A glutamate stood out on the target, the ATP synthase delta subunit from an unclassified Acidobacteriota. It projected from a helix beside a patch of leucines and isoleucine, and offered the starting 70-residue minibinder a salt bridge, a hydrogen bond and a packing surface all at once. Every structure and outcome here came from prediction rather than measurement, and real binding may differ.

Target sequence: MPSAVAFRYARALVDVVTGPNAAQAGQEPRAIAVQLAKFSDLHQENRELRVLFSTPAVSTSKKKAILSELAANLGLAPLTKNFLNVVIQHERMNWLPDFTEAFTVLLDEHLGVVVAEVTTARPLPEEERQGLAAALESKTGKQVRMNLSLDPTLMGGVVARIGSTIYDGSVRGQLERLRTDLVSG

Starting binder: DDDDDDDDDDELEELRRQLRRLAFRVLVALFKRGLSTDSAYRIVLVLSGDFMSEEEIREFVKDVKREANQ

Structure prediction before any mutation:
């Protein structure tokens, strides 16, 4: 669960990306979410990068200059870079996963997107993921974003939760019926 | 007082070594992910421009590229 601080940062960003001045090329709200997740993943996967952005041995000004070079190489939109600069200014880069999660939650709420928490014992191939997403969208009548997670102890193969509703069943049977429905429709 | 001056110099050199080591590891990882040579140079300049010459920075970036290609 993201912290109250994370939701304050995320709320401000949602207001900007969905506000009346947000209709700029490259600053579409879902693209901003993707860019934040991309940078957050890079930051989480690289211990030395995390140290670089957290150490007092590197000044805030230097951290922002380094972010500018990274933003250019990653193709980050100006809003994404500006948000990360605010995070750097307030010395909260170590909270970046919380900020990213909170932003995704608030953006989904704003856009009317429902989140499906999908748990599998093993990673799903791309084709099966697309089929599952399409089936969930058909059942709900809404856009669905899937949060995929692995649980090796899972006995049923695939479990999907949307709100209070649980879609549980044998992975092979349900995915095969979904696949058959999509091809024959 | 001379000891104090020597201690400050030793601490500064240790900080410089730590920053150099940190920069090297970060840049190897980023170069593998497509960071440009120009961006690598500018990052080293930001971190170490106070105590590394332009030629030293260029050699540092060459060493980073060599390591990333292994």
């Amino acid at each position: 669960m993201p912290s109250a601080v994370a939701f304050r940062y995320a709320r401000a960003l949602v207001d900007v990306v969905t506000g009346p001045n947000a209709a700029q090329a490259g600053q579409e709200p879902r693209a901003i979410a993707v860019q934040l997740a991309k940078f957050s993943d890079l930051h989480q996967e690289n211990r030395e990068l995390r140290v670089l952005f957290s150490t007092p041995a590197v000044s805030t000004s230097k951290k922002k200059a380094i972010l500018s070079e990274l933003a250019a190489n990653l193709g980050l939109a100006p809003l994404t870079k500006n948000f990360l600069n605010v995070v750097i200014q307030h010395e909260r880069m170590n909270w970046l996963p919380d900020f990213t999660e909170a932003f995704t939650v608030l953006l989904d709420e704003h856009l009317g997107v429902v989140v499906a928490e999908v748990t599998t014992a093993r990673p799903l191939p791309e084709e099966e993921r697309q089929g599952l997403a399409a089936a969930l969208e058909s059942k709900t009548g809404k856009q669905v974003r899937m949060n995929l997670s692995l649980d090796p102890t899972l006995m049923g193969g695939v479990v999907a939760r949307i709100g209070s509703t649980i879609y549980d069943g044998s992975v092979r049977g349900q995915l095969e019926r979904l696949r058959t429905d999509l091809v024959s429709g | 007082d001379d000891d104090d001056d020597d201690d400050d110099d030793d601490e500064l050199e240790e900080l410089r070594r730590q920053l150099r080591r940190l920069a090297f590891r970060v840049l190897v990882a980023l170069f593998k992910r497509g960071l440009s040579t120009d961006s690598a140079y500018r990052i080293v300049l930001v971190l170490s421009g106070d105590f590394m010459s332009e030629e030293e920075i260029r050699e540092f970036v060459k060493d980073v590229k060599r390591e990333a290609n292994q």

That glutamate, E69, met S39, R42 and I43 on the binder's second helix, where I43, V46 and L47 also covered target I66. The binder's first helix laid L22, V26 and L30 along the target's leucines, while its R25 and R33 paired with target E48 and E45. Each step was compared with the parent sequence, the best design up to that point.

## Step 1: Both interface helices

L22→I, L35→F, R42→V and I43→F together scored far below the starting design. Binder L22 had rested on target E48, V51 and L52, and R42 had paired with target E69, which valine cannot do. The variant could not be placed reliably on the target, so its contacts were unknown, and the start remained the parent sequence.

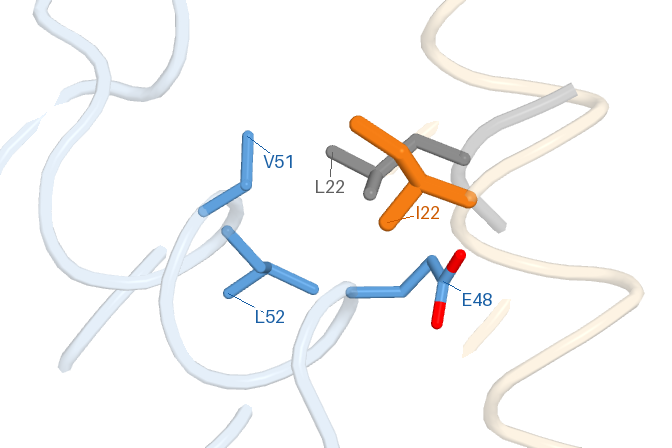
Binder L22→I beside target E48, V51 and L52, with the old side chain gray, the new one orange and target residues blue. Each close-up shows one of several predicted models, with close polar atoms joined by dashes; only those that persist from model to model count as bonds in the text.

## Step 2: Tyrosines on the first helix

The combination L19→Y, R33→Y, L35→K and L47→I ranked far worse and was dropped. No dependable complex emerged. Tyrosine removed the charge that had paired with target E45, and β-branched isoleucine may have fitted poorly where binder L47 had met target L52, V58 and I66.

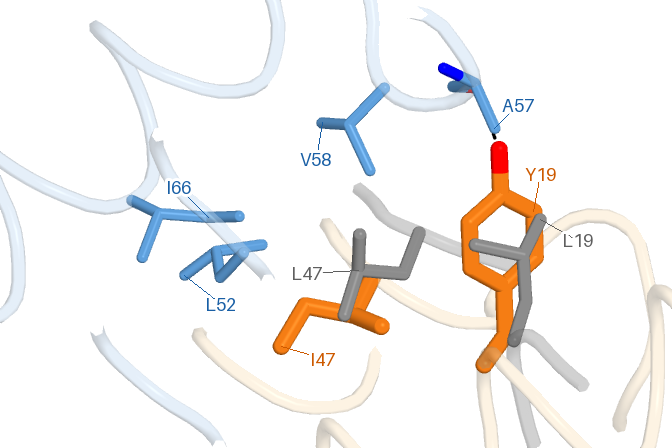
Binder L47→I and L19→Y with target L52, A57, V58 and I66.

## Step 3: Lysines, a proline and a threonine

R25→K, R33→K, S36→P and V46→T scored above the parent sequence and were all carried forward. Binder K33 kept the salt bridge to target E45, whereas K25 lost the one to E48 and sat near the target's like-charged R47. P36 packed against target N73 in place of a backbone hydrogen bond, and T46 held target K62 and I66 but left A65. These contacts did not explain the gain, though proline may have stiffened the loop.

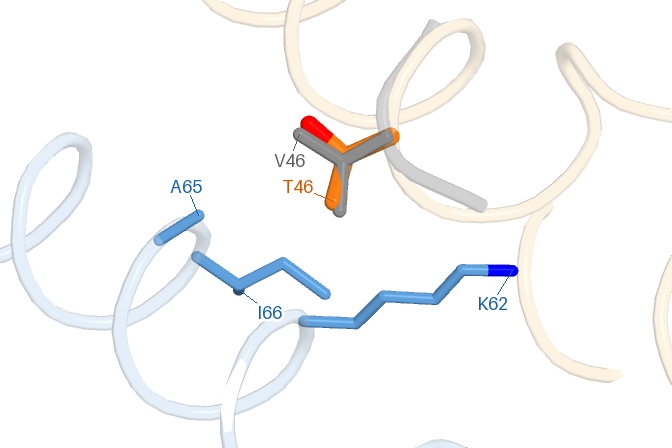
Binder V46→T against target K62, A65 and I66.

## Step 4: A phenylalanine and two alanines

With A29→F, D38→A and E55→A, the design was superior by the score and became the parent sequence. Binder A29 had only grazed target N46, but the phenylalanine ring spread across L42, E45 and N46. Binder V26 also gained target L52, while D50 lost its salt bridge to target K62. Positions 38 and 55 made no steady contact, so the ring was the likeliest cause, although it was not tested alone.

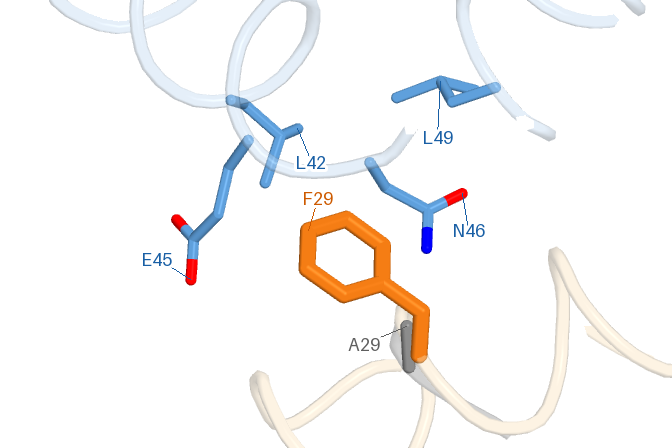
Binder A29→F among target L42, E45, N46 and L49.

## Step 5: Positions 19, 30, 42 and 50

L19→F, L30→V, R42→E and D50→L were computed to be strongly unfavorable and were discarded. The binding mode became uncertain. Valine probably fell short of target L42 and L70, which binder L30 had spanned, and the new glutamate would have faced the negative charge of target E69.

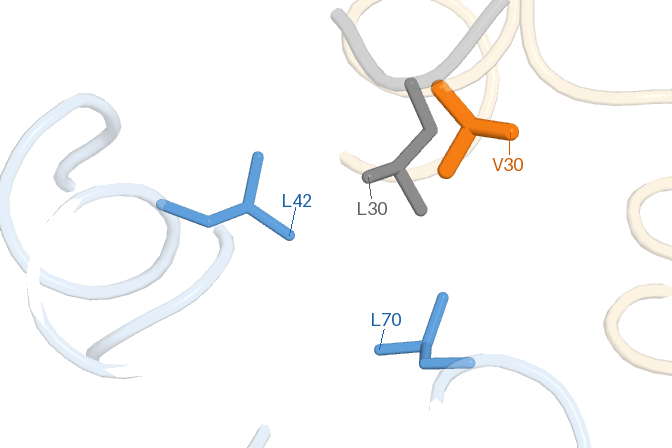
Binder L30→V, overlaid on the earlier design's pose, with target L42 and L70.

## Step 6: Around the loop

The variant carrying L19→Y, L35→A, P36→A and S39→T was far inferior by the score. Binder Y19 reached target V58, but both alanines only brushed target N73, and T39 lacked the serine's hydrogen bonds to E69 and N73. Binder L30 and L47 also slipped off target L42 and L52, respectively, suggesting a disturbance beyond the loop.

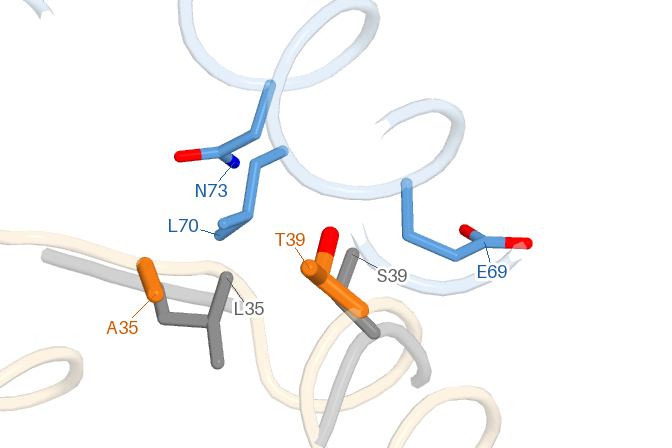
Binder S39→T and L35→A near target E69, L70 and N73.

## Step 7: The first helix and the loop

Next came L22→M, L30→E, L35→Y and P36→Y, which ranked far worse. The prediction settled on no clear arrangement. I suspected glutamate 30 most, since it would bury a charge against target L42 and L70, but the tyrosines could also have crowded target N73.

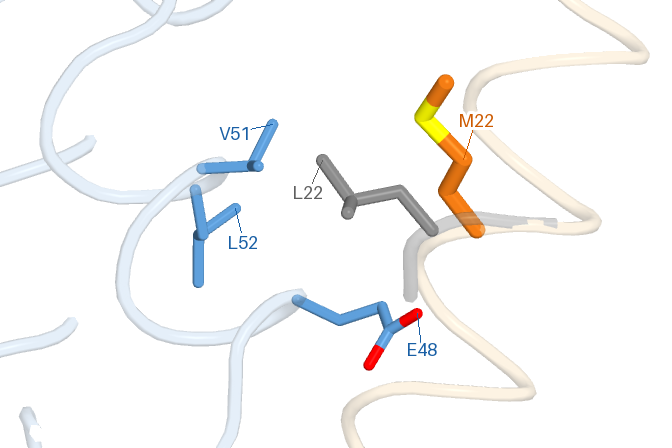
Binder L22→M, laid onto the earlier design's pose, with target E48, V51 and L52.

## Step 8: Along the first helix

L19→I, L22→A, K25→R and F29→H scored far below the parent sequence. Arginine restored the salt bridge to target E48, but A22 no longer reached target V51, and H29 kept only target N46. Binder L30 left target L70, and the hold on target N73 loosened. An ion pair apparently could not repay that much lost packing.

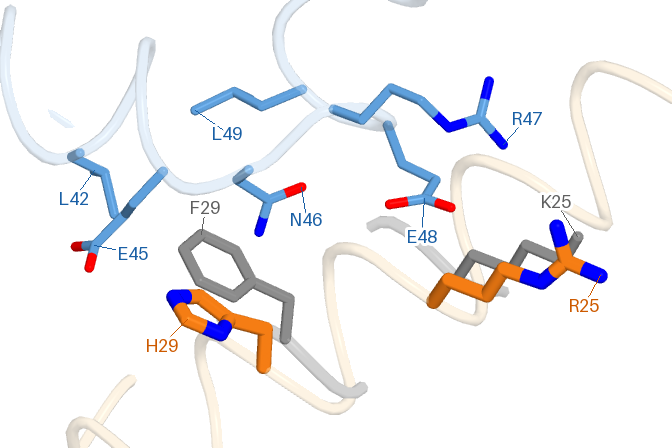
Binder F29→H and K25→R with target L42, E45, N46, R47, E48 and L49.

## Step 9: Positions 19, 29 and 33

Together, L19→Y, F29→L and K33→I were computed to be highly unfavorable. There was no trustworthy complex to inspect. Binder F29 and K33 had both lain against target L42 and E45, so removing the ring and the positive charge at once plausibly undermined that end of the interface.

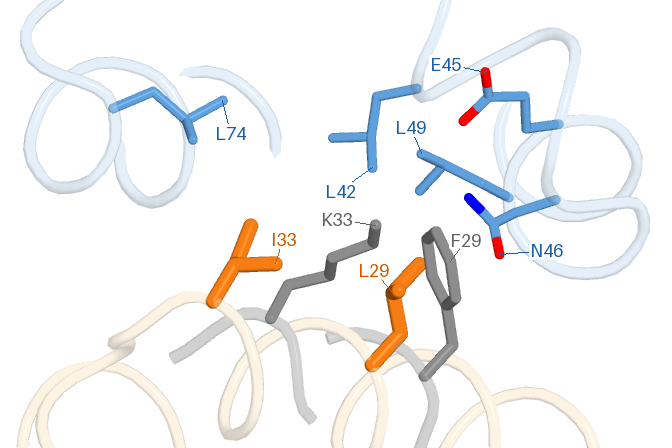
Binder F29→L and K33→I with target L42, E45, N46, L49 and L74.

## Step 10: Three leucines and an arginine

A design with L22→F, L30→P, R42→E and L47→F ranked far worse. Its position on the target was unresolved. Proline probably distorted the binder's first helix, glutamate would repel target E69, and the two rings may have been too bulky where leucines had met target L52.

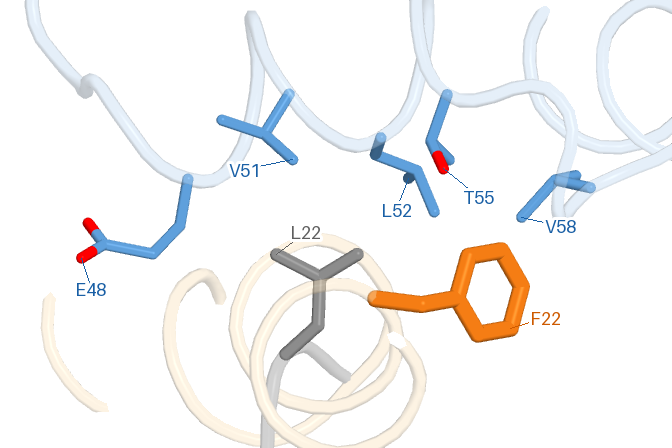
Binder L22→F, superposed on the earlier design's pose, with target E48, V51, L52, T55 and V58.

## Step 11: One substitution per helix

E11→R, V44→A and K62→R, all on the binder, scored about level with the parent sequence, which was retained. None of these positions held the target steadily before or after. The salt bridge from binder D50 to the target's own K62 returned without evident benefit.

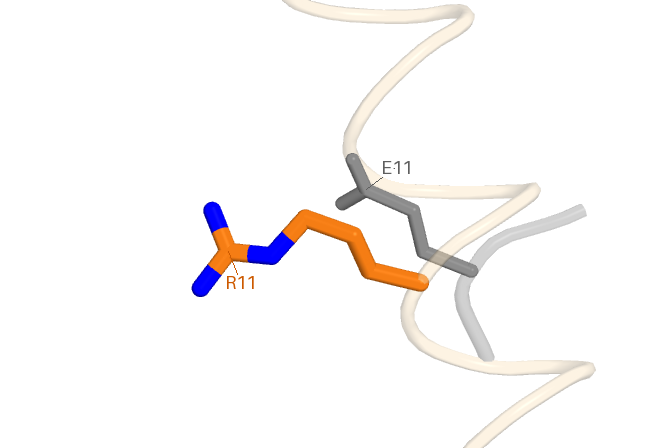
Binder E11→R, with no target residue near enough to draw.

## Step 12: Hydroxyls and positive charges

The ranking hardly moved with Q18→R, F24→Y, F29→Y and E67→K, and they were not kept. Only position 29 engaged the target. Tyrosine preserved the ring's packing and added hydrogen bonds to target E45 and the L42 backbone, while binder L47 lost target L52. The new bonds may merely have replaced bonds to water.

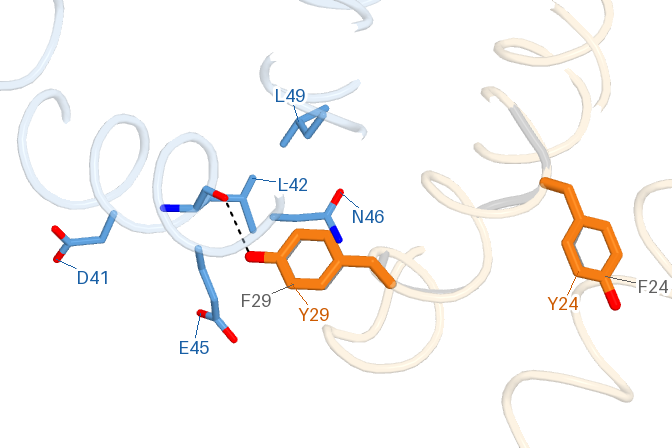
Binder F29→Y and F24→Y with target D41, L42, E45, N46 and L49.

## Step 13: Positions 13, 48 and 59

E13→R, S48→V and E59→Q were computed to be roughly neutral, so the parent sequence stayed. Neither the old nor the new side chains made lasting contact. Binder D50 regained its pairing with target K62 and binder L30 lost target L42, shifts that were perhaps minor or offsetting.

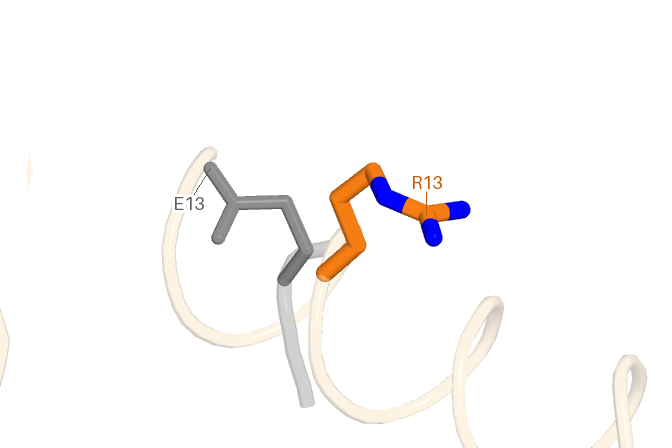
Binder E13→R, with no target residue within drawing distance.

## Step 14: Along the second helix

The set F24→Y, S39→A, T46→I and Q70→A ranked about the same and was not adopted. Binder A39 gave up the hydrogen bonds to target E69 and N73, while I46 added target A65 to its packing. Either those bonds mattered little or the larger side chain compensated. Binder positions 24 and 70 had no steady partner.

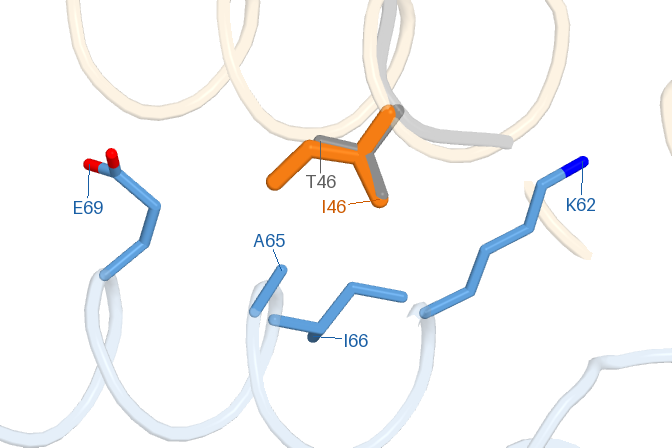
Binder T46→I beside target K62, A65, I66 and E69.

## Step 15: β-branched side chains

By the score, L15→I, L22→V, V26→T and F29→V made a far inferior design. Binder V22 retained only target V51, and V29 scarcely reached target N46. T26 hydrogen-bonded to the backbone of target E48 but packed only against L49. Thinner hydrophobic cover was the likely cost, perhaps compounded by the low helix propensity of β-branched residues.

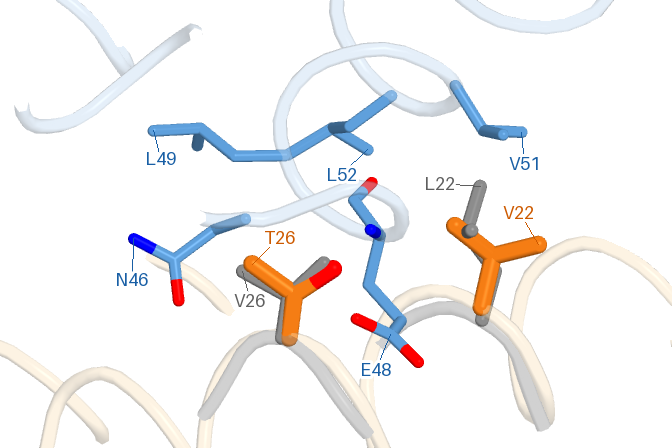
Binder V26→T and L22→V with target N46, E48, L49, V51 and L52.

## Step 16: Relocating the aromatic rings

L19→W, F29→L and K33→Y scored far below the parent sequence. As in step 9, the ring at 29 and the charge facing target E45 went together, and no reliable complex was predicted. Both variants also enlarged binder position 19, so the causes could not be separated.

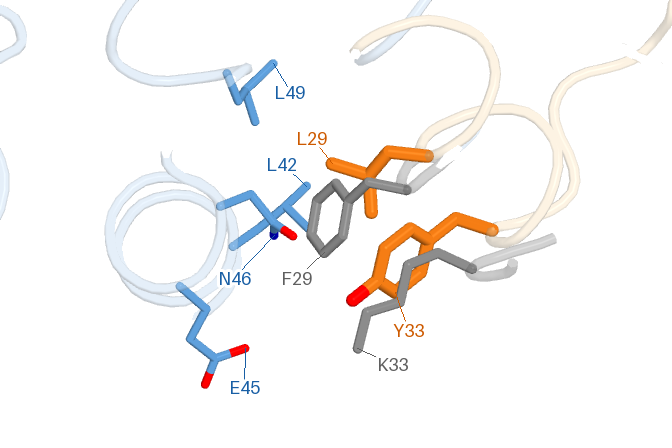
Binder F29→L and K33→Y near target L42, E45, N46 and L49.

## Step 17: Positions 19, 35, 43 and 50

Combining L19→A, L35→I, I43→H and D50→N was computed to be very unfavorable. The binder's placement was left in doubt. Its L19 and D50 had been marginal contacts, whereas I43 had lain on target I66 and E69, making polar histidine there a reasonable suspect.

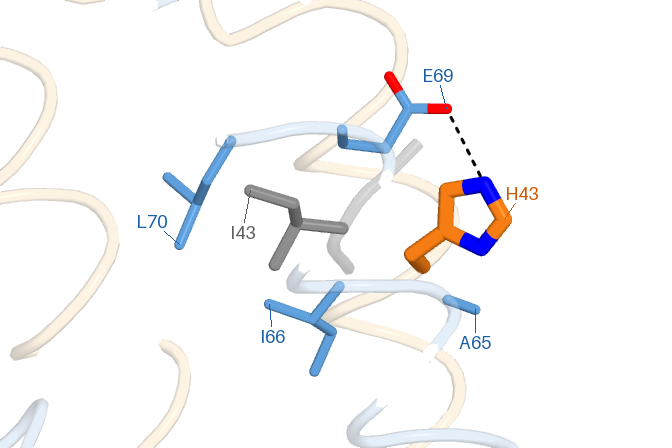
Binder I43→H with target A65, I66, E69 and L70.

## Step 18: Rings and charges

L15→F, F29→R, R42→E and L47→F ranked far worse. No convincing complex was obtained. Arginine replaced the ring that had covered target L42, and glutamate again opposed target E69. Every variant with R42→E fared badly, though always alongside other interface substitutions.

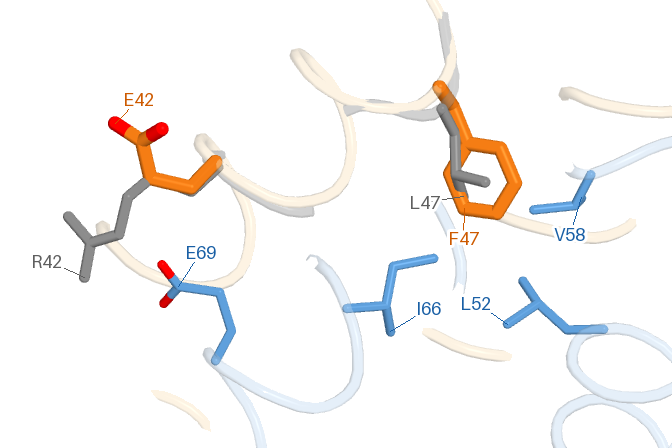
Binder L47→F and R42→E with target L52, V58, I66 and E69.

## What the predictions favored

The best design came from step 4 and ranked far better than the start, with a confidently predicted interface. It carried R25→K, A29→F, R33→K, S36→P, D38→A, V46→T and E55→A.

Final binder: DDDDDDDDDDELEELRRQLRRLAFKVLVFLFKKGLPTASAYRIVLTLSGDFMSEAEIREFVKDVKREANQ

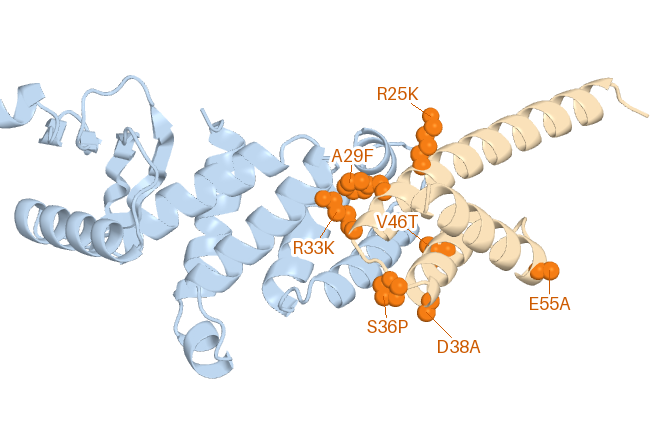
The final complex, with the target pale blue, the binder pale orange and side chains that differ from the start as orange spheres.

The predictions favored an aliphatic core of binder L22, V26, L30, I43 and L47 over target L42, L49, L52, I66 and L70. Beside it they favored a large ring, phenylalanine or tyrosine, at binder position 29 to cover target L42, E45 and N46. At the rim, the better designs kept positive residues at 33 and 42 opposite target E45 and E69, with binder L35 and P36 against target N73. Binder position 46 accepted threonine or isoleucine.

Designs that shrank the core side chains, made them polar or bulky, gave up the large ring or removed those rim charges ranked far worse, although grouped substitutions left individual blame uncertain. Extra hydrogen bonds and the salt bridges to target E48 and K62 brought no evident advantage, and steps confined to residues outside the interface changed little. Predicted binding seemed to depend most on closely fitted hydrophobic packing bordered by complementary charge.